Q: The target is an XRE-family DNA-binding transcriptional regulator from the Chryseobacterium group, possibly a single domain of it. Its sequence is: MQLRIKEVAKRKGYTMVRLSEILKLDATTMSRYNSGTVEPPLSRLEQIAKELDCEIVELLPVGEKFGHWEINGEWLGIRKK

The starting binder is an antibody Fv: VH: QVQLQESGPGLVKPSETLSLTCTVSGFSVSKDDWHWVRQAPGKGLEWLGVINDGGNPYYNTPFTSRLTISVDTSKNQFSLKLSSVTAADTAVYYCARERSTRLSHWGQGTLVTVSS VL: EIVLTQSPDFQSVTPKEKVTITCRASQSIGISLHWYQQKPDQSPKLLIKHVDILQSGIPSRFSGSGSGTDFTLTINSLEAEDAATYYCQQLDDNILTFGQGTKLEIK

The two are predicted to dock like this:
């Protein structure tokens, strides 16, 4: 399951390298979490969401029938397509 | 959108207990860490303490004997009690939400005056 | 306890000039240093997090730098609205400290 860590981080002004440094996490491991090669613990997703000042759900894919809704860089929620 | 609002008496007599409540909306008070900060007139910010998401408080050293921070999850509130107040405790009191080591959301602040 | 010492305490500055404010920690805090802006009669506002990441909505004329014990907030071209008091802040082992503040006024 591919996550949205890189996308949300970029919107918040973080590079993946800088985010990994702040969280004291290896950048390769962070990249693998985002690609779905390695599944992160839920507690790690909480830490990432807290650092990015976002909801955990913003980091998750929402399937084919729903989409993340954003206007002018602000996340507004999840809506049916 | 998370909002914080302080409430409580604006005037407290010396030697009594200062009691304030922060009402949180848009987020559960049982999540995250919640801080109290004060600012005496014309002075800098002074951190009082925090209550973490496990309900454990941590206090700034000068206040450890007088300060109690608690949470009421049923009302989505956290509270401050400062006992044995003096004129030196006159300040604007802020509640604040921590997101990963910084205070990202602040209340508007409430002035508490300690006067006989 | 980690002490944060800001310099200067007060600075009177001309619009469009570059302003530099420093924060020195009594021991290394890595990159866990944040900056706040407080205008008169307002709550503090988070300005910069983790040394150099601007909070959303903060103008690009603000920047931060440093690591370890020495940190700097820079306003590259001062605007009149930037007249405020600025605070640095760290949190280590559940204990939060602020610098004493730096007040900027417009000449």
């Amino acid at each position: 399951m591919q996550l949205r860590i890189k996308e949300v981080a970029k919107r918040k002004g973080y590079t993946m390298v800088r985010l990994s440094e702040i969280l004291k996490l290896d950048a390769t491991t962070m990249s693998r979490y985002n690609s779905g090669t390695v599944e992160p613990p839920l507690s790690r997703l909480e830490q990432i969401a807290k650092e990015l000042d976002c909801e955990i759900v913003e980091l998750l894919p929402v399937g084919e029938k729903f989409g993340h809704w954003e206007i002018n860089g602000e996340w507004l929620g999840i809506r049916k397509k | 959108q998370v909002q914080l609002q302080e409430s409580g008496p604006g005037l407290v007599k010396p030697s009594e207990t200062l009691s304030l409540t922060c009402t949180v909306s848009g987020f559960s008070v049982s999540k995250d860490d919640w801080h109290w900060v004060r600012q005496a007139p014309g002075k800098g910010l002074e951190w009082l303490g925090v209550i973490n998401d496990g309900g454990n408080p941590y206090y700034n050293t000068p206040f450890t004997s007088r300060l109690t921070i608690s949470v009421d999850t049923s009302k989505n509130q956290f509270s401050l009690k400062l006992s044995s107040v003096t004129a030196a405790d006159t300040a604007v009191y802020y509640c604040a939400r921590e997101r990963s080591t910084r205070l990202s959301h602040w209340g508007q602040g409430t002035l508490v005056t300690v006067s006989s | 306890e980690i002490v944060l010492t800001q310099s200067p305490d007060f600075q009177s500055v001309t619009p469009k000039e570059k302003v530099t404010i420093t924060c020195r920690a009594s021991q290394s805090i890595g990159i866990s240093l944040h900056w706040y802006q407080q205008k008169p009669d307002q709550s503090p506002k988070l300005l910069i997090k983790h040394v150099d990441i601007l909070q959303s909505g903060i103008p690009s004329r603000f920047s931060g730098s440093g690591s370890g014990t020495d940190f700097t907030l820079t306003i590259n071209s001062l605007e009149a609205e930037d007249a405020a008091t600025y605070y640095c802040q760290q949190l280590d082992d559940n204990i939060l400290t602020f610098g004493q503040g730096t007040k900027l006024e417009i000449k």

Where on the target does it sit?

A: On a patch of helices and loops that includes Y14, R18, E21, I22 and the stretch from A49 to E55. All structures and mutation effects here are computed predictions, not measurements. Binder residues are marked HC for heavy chain or LC for light chain, and numbering is sequential along each chain.

Q: Does the first candidate, HC S104T with LC D92Q, help or hurt?

A: It is predicted to help, and becomes the best design so far. In CDR-H3, HC S104 only grazes target D53, whereas threonine packs against it, plausibly through its extra methyl group. LC 92 makes no lasting contact either way, though neither mutation can be credited alone.

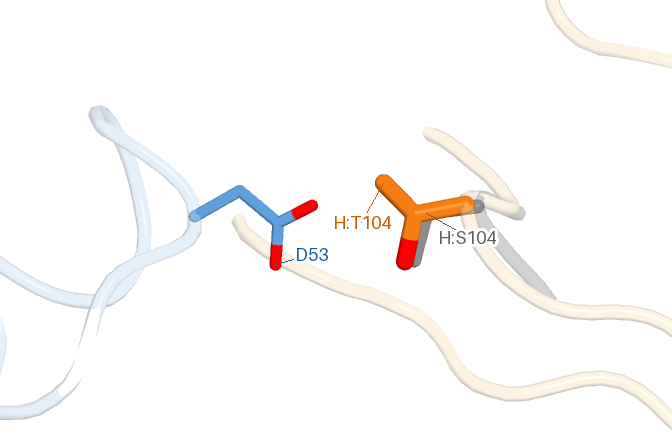
HC S104T beside target D53, with the old side chain gray, the new one orange and target residues blue. Dashes in these pictures mark polar contacts in a single prediction; only those that persist from model to model count as bonds in the text.

Q: Building on that, is HC S100K with LC V51Q bad news for binding?

A: Yes, very bad news in the prediction. HC S100 lies against target K50 and E51 and hydrogen-bonds to the latter, while LC V51 just brushes target R18. The candidate cannot be placed reliably, so crowding by the long lysine is only an inference.

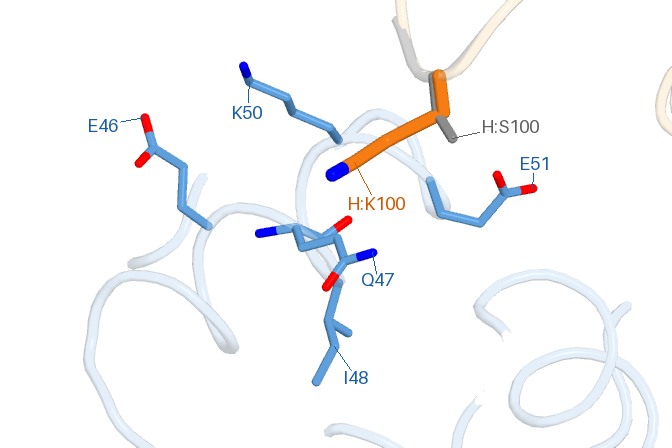
HC S100K with target E46, Q47, I48, K50 and E51.

Q: In which direction does HC R102F with LC K49H shift affinity?

A: Sharply downward, by prediction. HC R102 holds target E51 through a salt bridge, packing and a hydrogen bond to its backbone, and the framework residue LC K49 rests on target Y14. No dependable pose emerges, but phenylalanine cannot supply arginine's polar bonds, which may contribute.

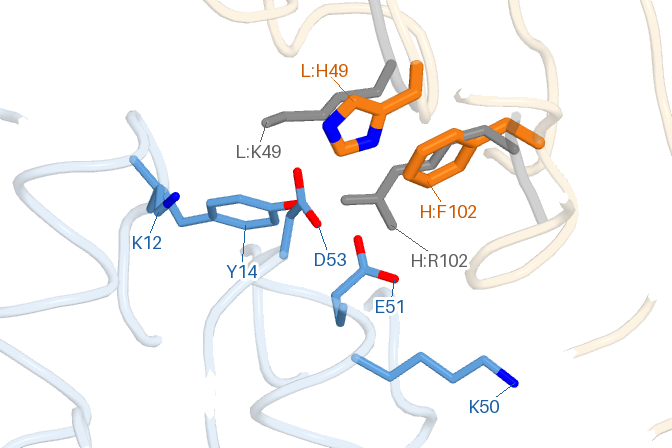
HC R102F and LC K49H with target Y14, E51 and neighbours.

Q: What verdict would you give HC D32S/D53T?

A: Unfavourable; modelled binding goes down. In the best design so far, these aspartates of CDR-H1 and CDR-H2 both form salt bridges with target K50. Neither replacement keeps a stable contact, and LC I31 leaves target E21, although HC R99 gains a hydrogen bond to the backbone of target A49. Removing both acids at once may be the cost.

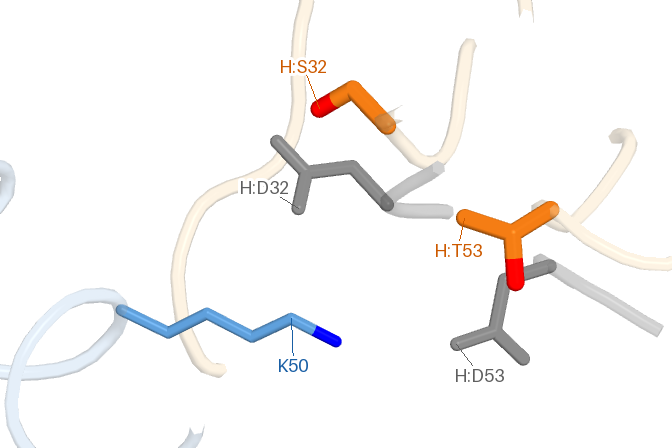
HC D32S/D53T with target K50.

Q: Does HC K31L with LC V51A/L91Y weaken or strengthen binding?

A: Neither; predicted binding is about steady, and the mutations are not kept. The leucine gains faint contact with target E46 and K50, the alanine loses a faint one with target R18, and LC 91 stays unengaged. HC R99 and LC I31 lose some packing, apparently at little net cost.

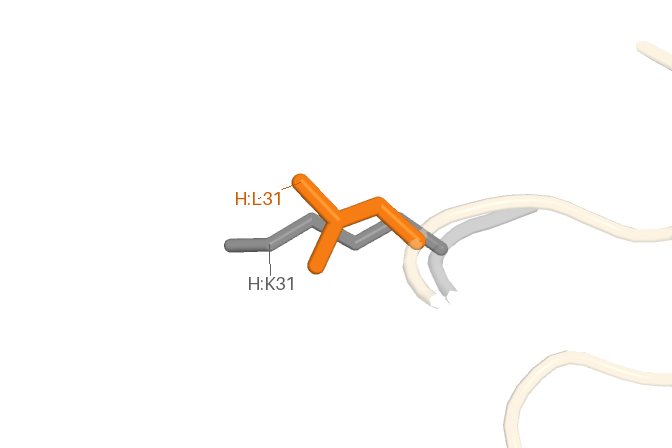
HC K31L, with no target residue near enough to draw.

Q: After HC R97Q with LC K49E, does the antibody bind more or less avidly?

A: Far less avidly, the prediction suggests. HC R97 sits at the edge of target D53, and LC K49 lies on target Y14. The new arrangement is uncertain, but removing two positive charges and adding a negative one probably suits this largely acidic patch poorly.

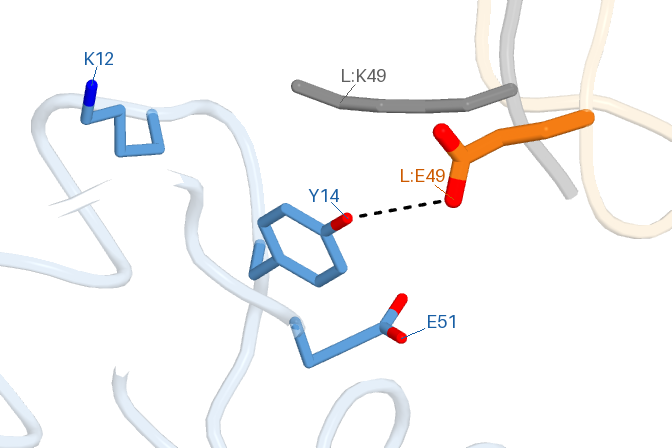
LC K49E with target K12, Y14 and E51.

Q: Does HC D53T/R102L help or hurt?

A: It is predicted to hurt badly. The mutations remove the charges that pair with target K50 and E51, respectively. With no trustworthy model of the complex, the blame cannot be divided.

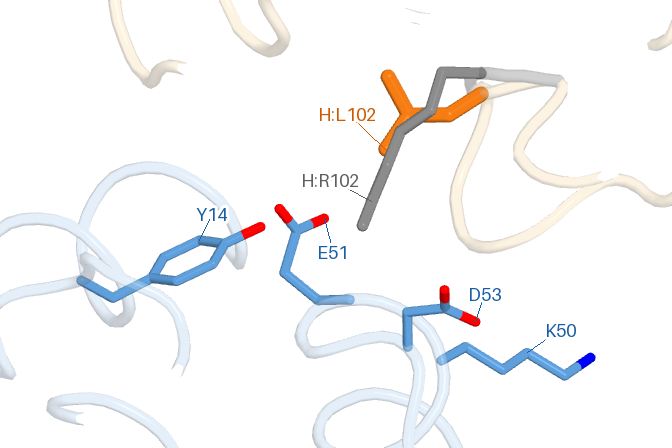
HC R102L with target Y14, K50, E51 and D53.

Q: Is HC F27M with LC H50W bad news?

A: Yes, expected binding falls. Tryptophan keeps the histidine's contacts with target R18, I22 and E51, while methionine loses a glancing one with target E55. Elsewhere, HC D53 and S100 lose contacts with target K50, and HC R99 loses its hydrogen bond to the backbone of target C54. The larger ring may nudge the heavy chain out of place.

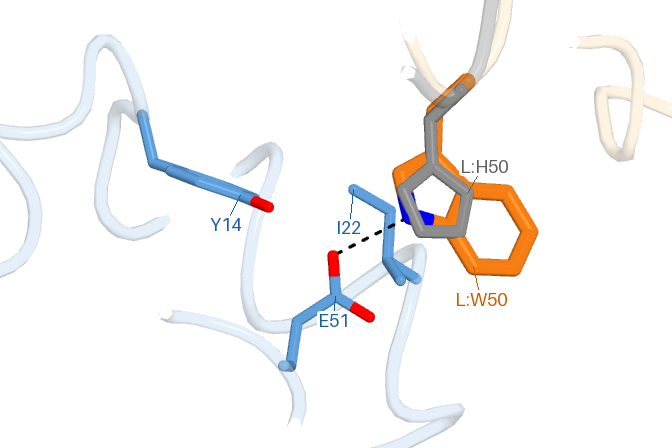
LC H50W with target Y14, I22 and E51.

Q: Which way does HC R99F/R102N move affinity?

A: Downward; computed affinity drops steeply. HC R99 packs against target K50 and forms a salt bridge with target D53, while HC R102 pairs with target E51. The candidate finds no convincing pose, plausibly because both acids lose these partners.

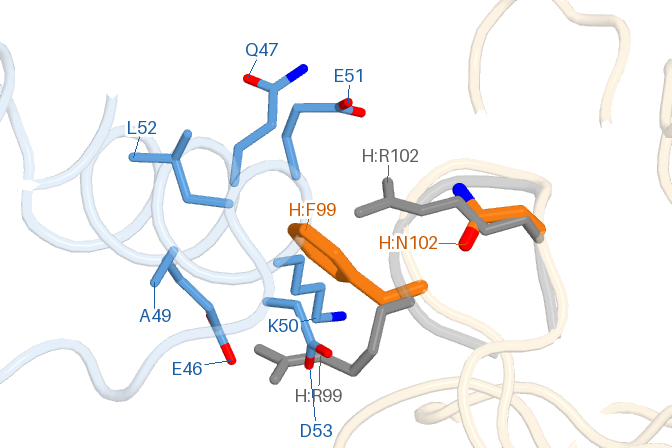
HC R99F/R102N with target K50, E51, D53 and neighbours.

Q: What is the verdict on HC D32R/S100M?

A: Strongly unfavourable for predicted binding. A positive charge replaces an aspartate paired with target K50, and a long methionine replaces the small serine bonded to target E51. Repulsion and crowding are both possible, but the structure is too uncertain to show either.

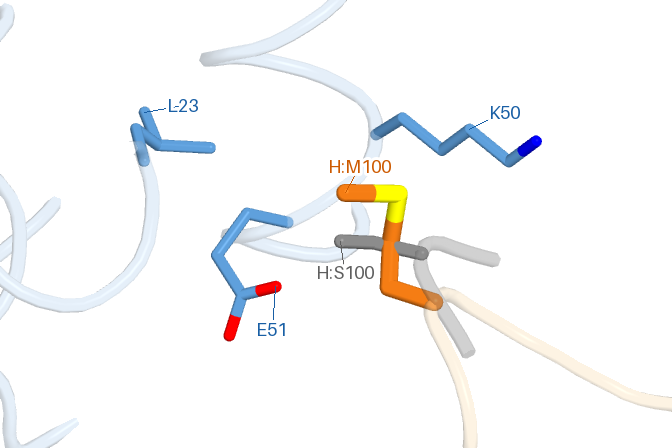
HC S100M with target L23, K50 and E51.

Q: Does HC R97G/T104M with LC D52T weaken or strengthen binding?

A: It greatly weakens modelled binding. Both original HC residues touch target D53, and LC D52 forms a salt bridge with target R18 that threonine cannot make. The new contacts are unresolved; disturbing both parts of the site may be too much.

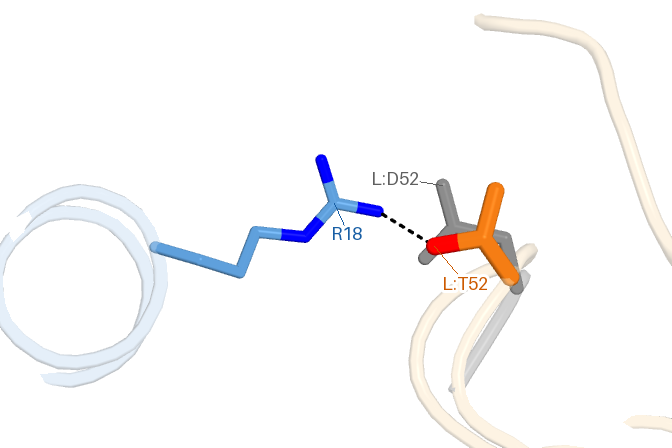
LC D52T with target R18.

Q: With HC R102L and LC V51A/Q55N, is binding more or less avid?

A: Less avid, as computed. Leucine merely skims target E51, which arginine holds closely, and the LC mutations drop faint contacts with target R18 and D53. LC K49 gains a hydrogen bond to target Y14, while LC I31 slips off target I22. The missing salt bridge is a likely contributor.

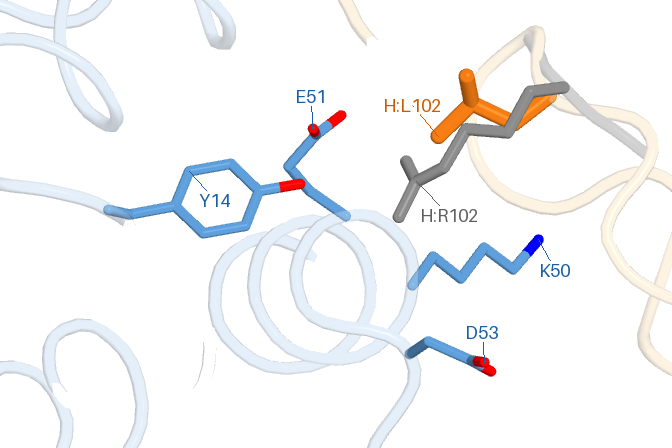
HC R102L with target Y14, K50, E51 and D53.

Q: Does HC S100G with LC Q55N help or hurt?

A: It helps predicted binding, and both mutations join the best design so far. The contacts do not explain why: glycine gives up serine's hydrogen bond and only grazes target K50 and E51, asparagine loses touch with target D53, and HC D32 loses its salt bridge. Perhaps glycine lets CDR-H3 settle more comfortably.

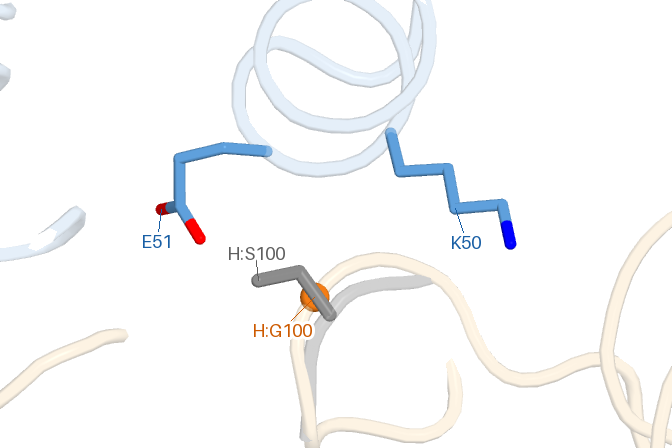
HC S100G with target K50 and E51.

Q: From there, is HC G100Y with LC K49F bad news?

A: Yes, predicted binding is far worse. Tyrosine puts a large ring where glycine lies beside target K50 and E51, and phenylalanine replaces the lysine resting on target Y14. Bulk or lost charge could be responsible, but there is no reliable pose to check.

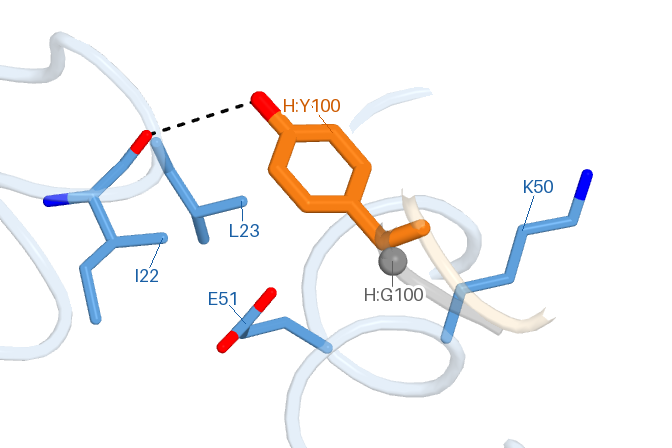
HC G100Y with target I22, L23, K50 and E51.

Q: In which direction does HC R99G/G100R shift affinity?

A: Far downward, in the model. The new arginine packs against target L23, K50 and E51 and forms a salt bridge with that glutamate. However, glycine at HC 99 abandons target D53, HC D53 loses its bridge to target K50, and HC R102 loses its packing on target E51 and a hydrogen bond to target Y14. An arginine one position along seems no substitute.

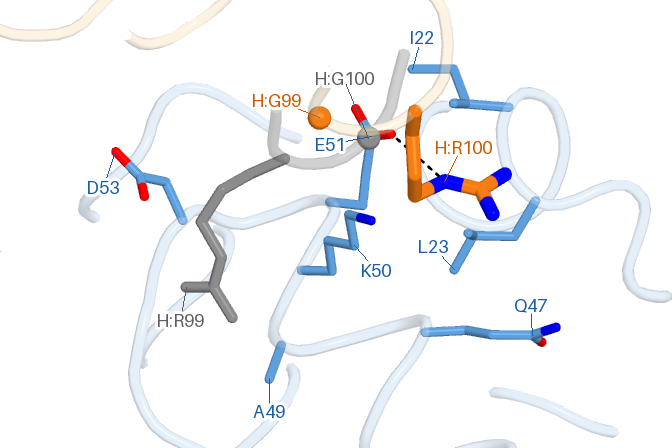
HC R99G/G100R with target L23, K50, E51, D53 and neighbours.

Q: What verdict would you give HC D53T/E98Q with LC V51I?

A: Favourable; predicted binding goes up, and all three are carried forward. Again the contacts offer no explanation. Threonine trades the salt bridge with target K50 for a light touch, isoleucine brushes target R18 as valine does, and HC R102 loses its bond to target Y14. HC 98 has no stable contact before or after, but shedding negative charge may suit the target's acids.

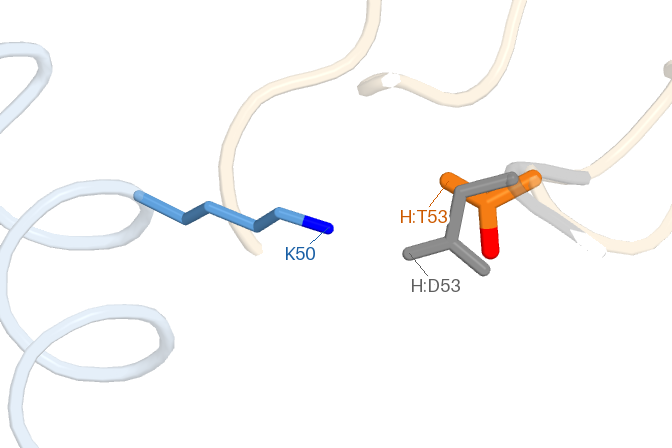
HC D53T with target K50.

Q: Does HC R99K/G100Y/T104I weaken or strengthen binding?

A: It is expected to weaken it severely. The mutations replace the arginine and threonine that engage target D53 and add bulk beside target K50 and E51. The complex cannot be modelled with confidence, so whether lysine alone could stand in for arginine stays open.

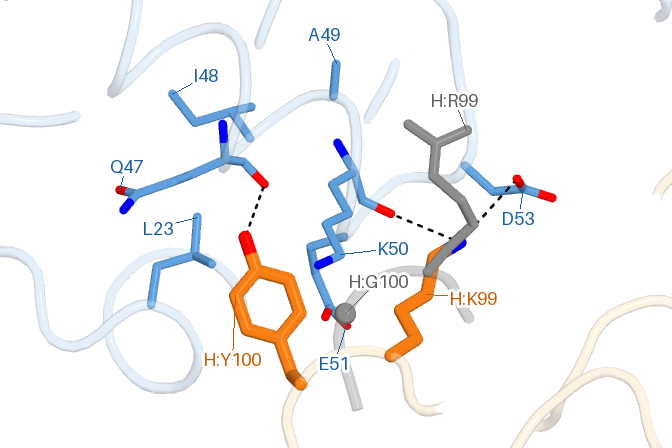
HC R99K/G100Y with target K50, E51, D53 and neighbours.

Q: Which design is best overall?

A: The one carrying HC D53T/E98Q/S100G/S104T and LC V51I/Q55N/D92Q. It is predicted to bind far better than the start, with a confidently modelled interface. Its sequence is: VH: QVQLQESGPGLVKPSETLSLTCTVSGFSVSKDDWHWVRQAPGKGLEWLGVINTGGNPYYNTPFTSRLTISVDTSKNQFSLKLSSVTAADTAVYYCARQRGTRLTHWGQGTLVTVSS VL: EIVLTQSPDFQSVTPKEKVTITCRASQSIGISLHWYQQKPDQSPKLLIKHIDILNSGIPSRFSGSGSGTDFTLTINSLEAEDAATYYCQQLQDNILTFGQGTKLEIK

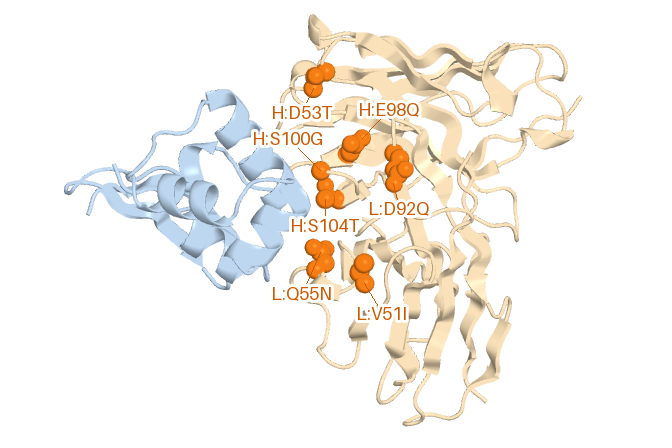
The final complex, with the target pale blue, the binder pale orange and side chains that differ from the start as orange spheres.

Q: What does this target want from a binder?

A: The predictions favour a positively charged CDR-H3 facing the target's acids: HC R102 on target E51, and HC R97 and R99 on target D53, with HC T104 packing alongside. The light chain covers the rest. LC D52 supplies an acid for target R18, LC H50 hydrogen-bonds to target R18 and E51, LC K49 and I53 lie against target Y14, and LC I31 offers a hydrophobic side chain to target E21 and I22.

They also favour a very small residue at HC 100, while salt bridges to target K50 appear dispensable, since the final design has none. Candidates fare worse whenever they replace one of those arginines, enlarge HC 100, or change HC D32 or LC K49, H50 or D52. Because every mutation comes in combination with others, each of these preferences remains an inference.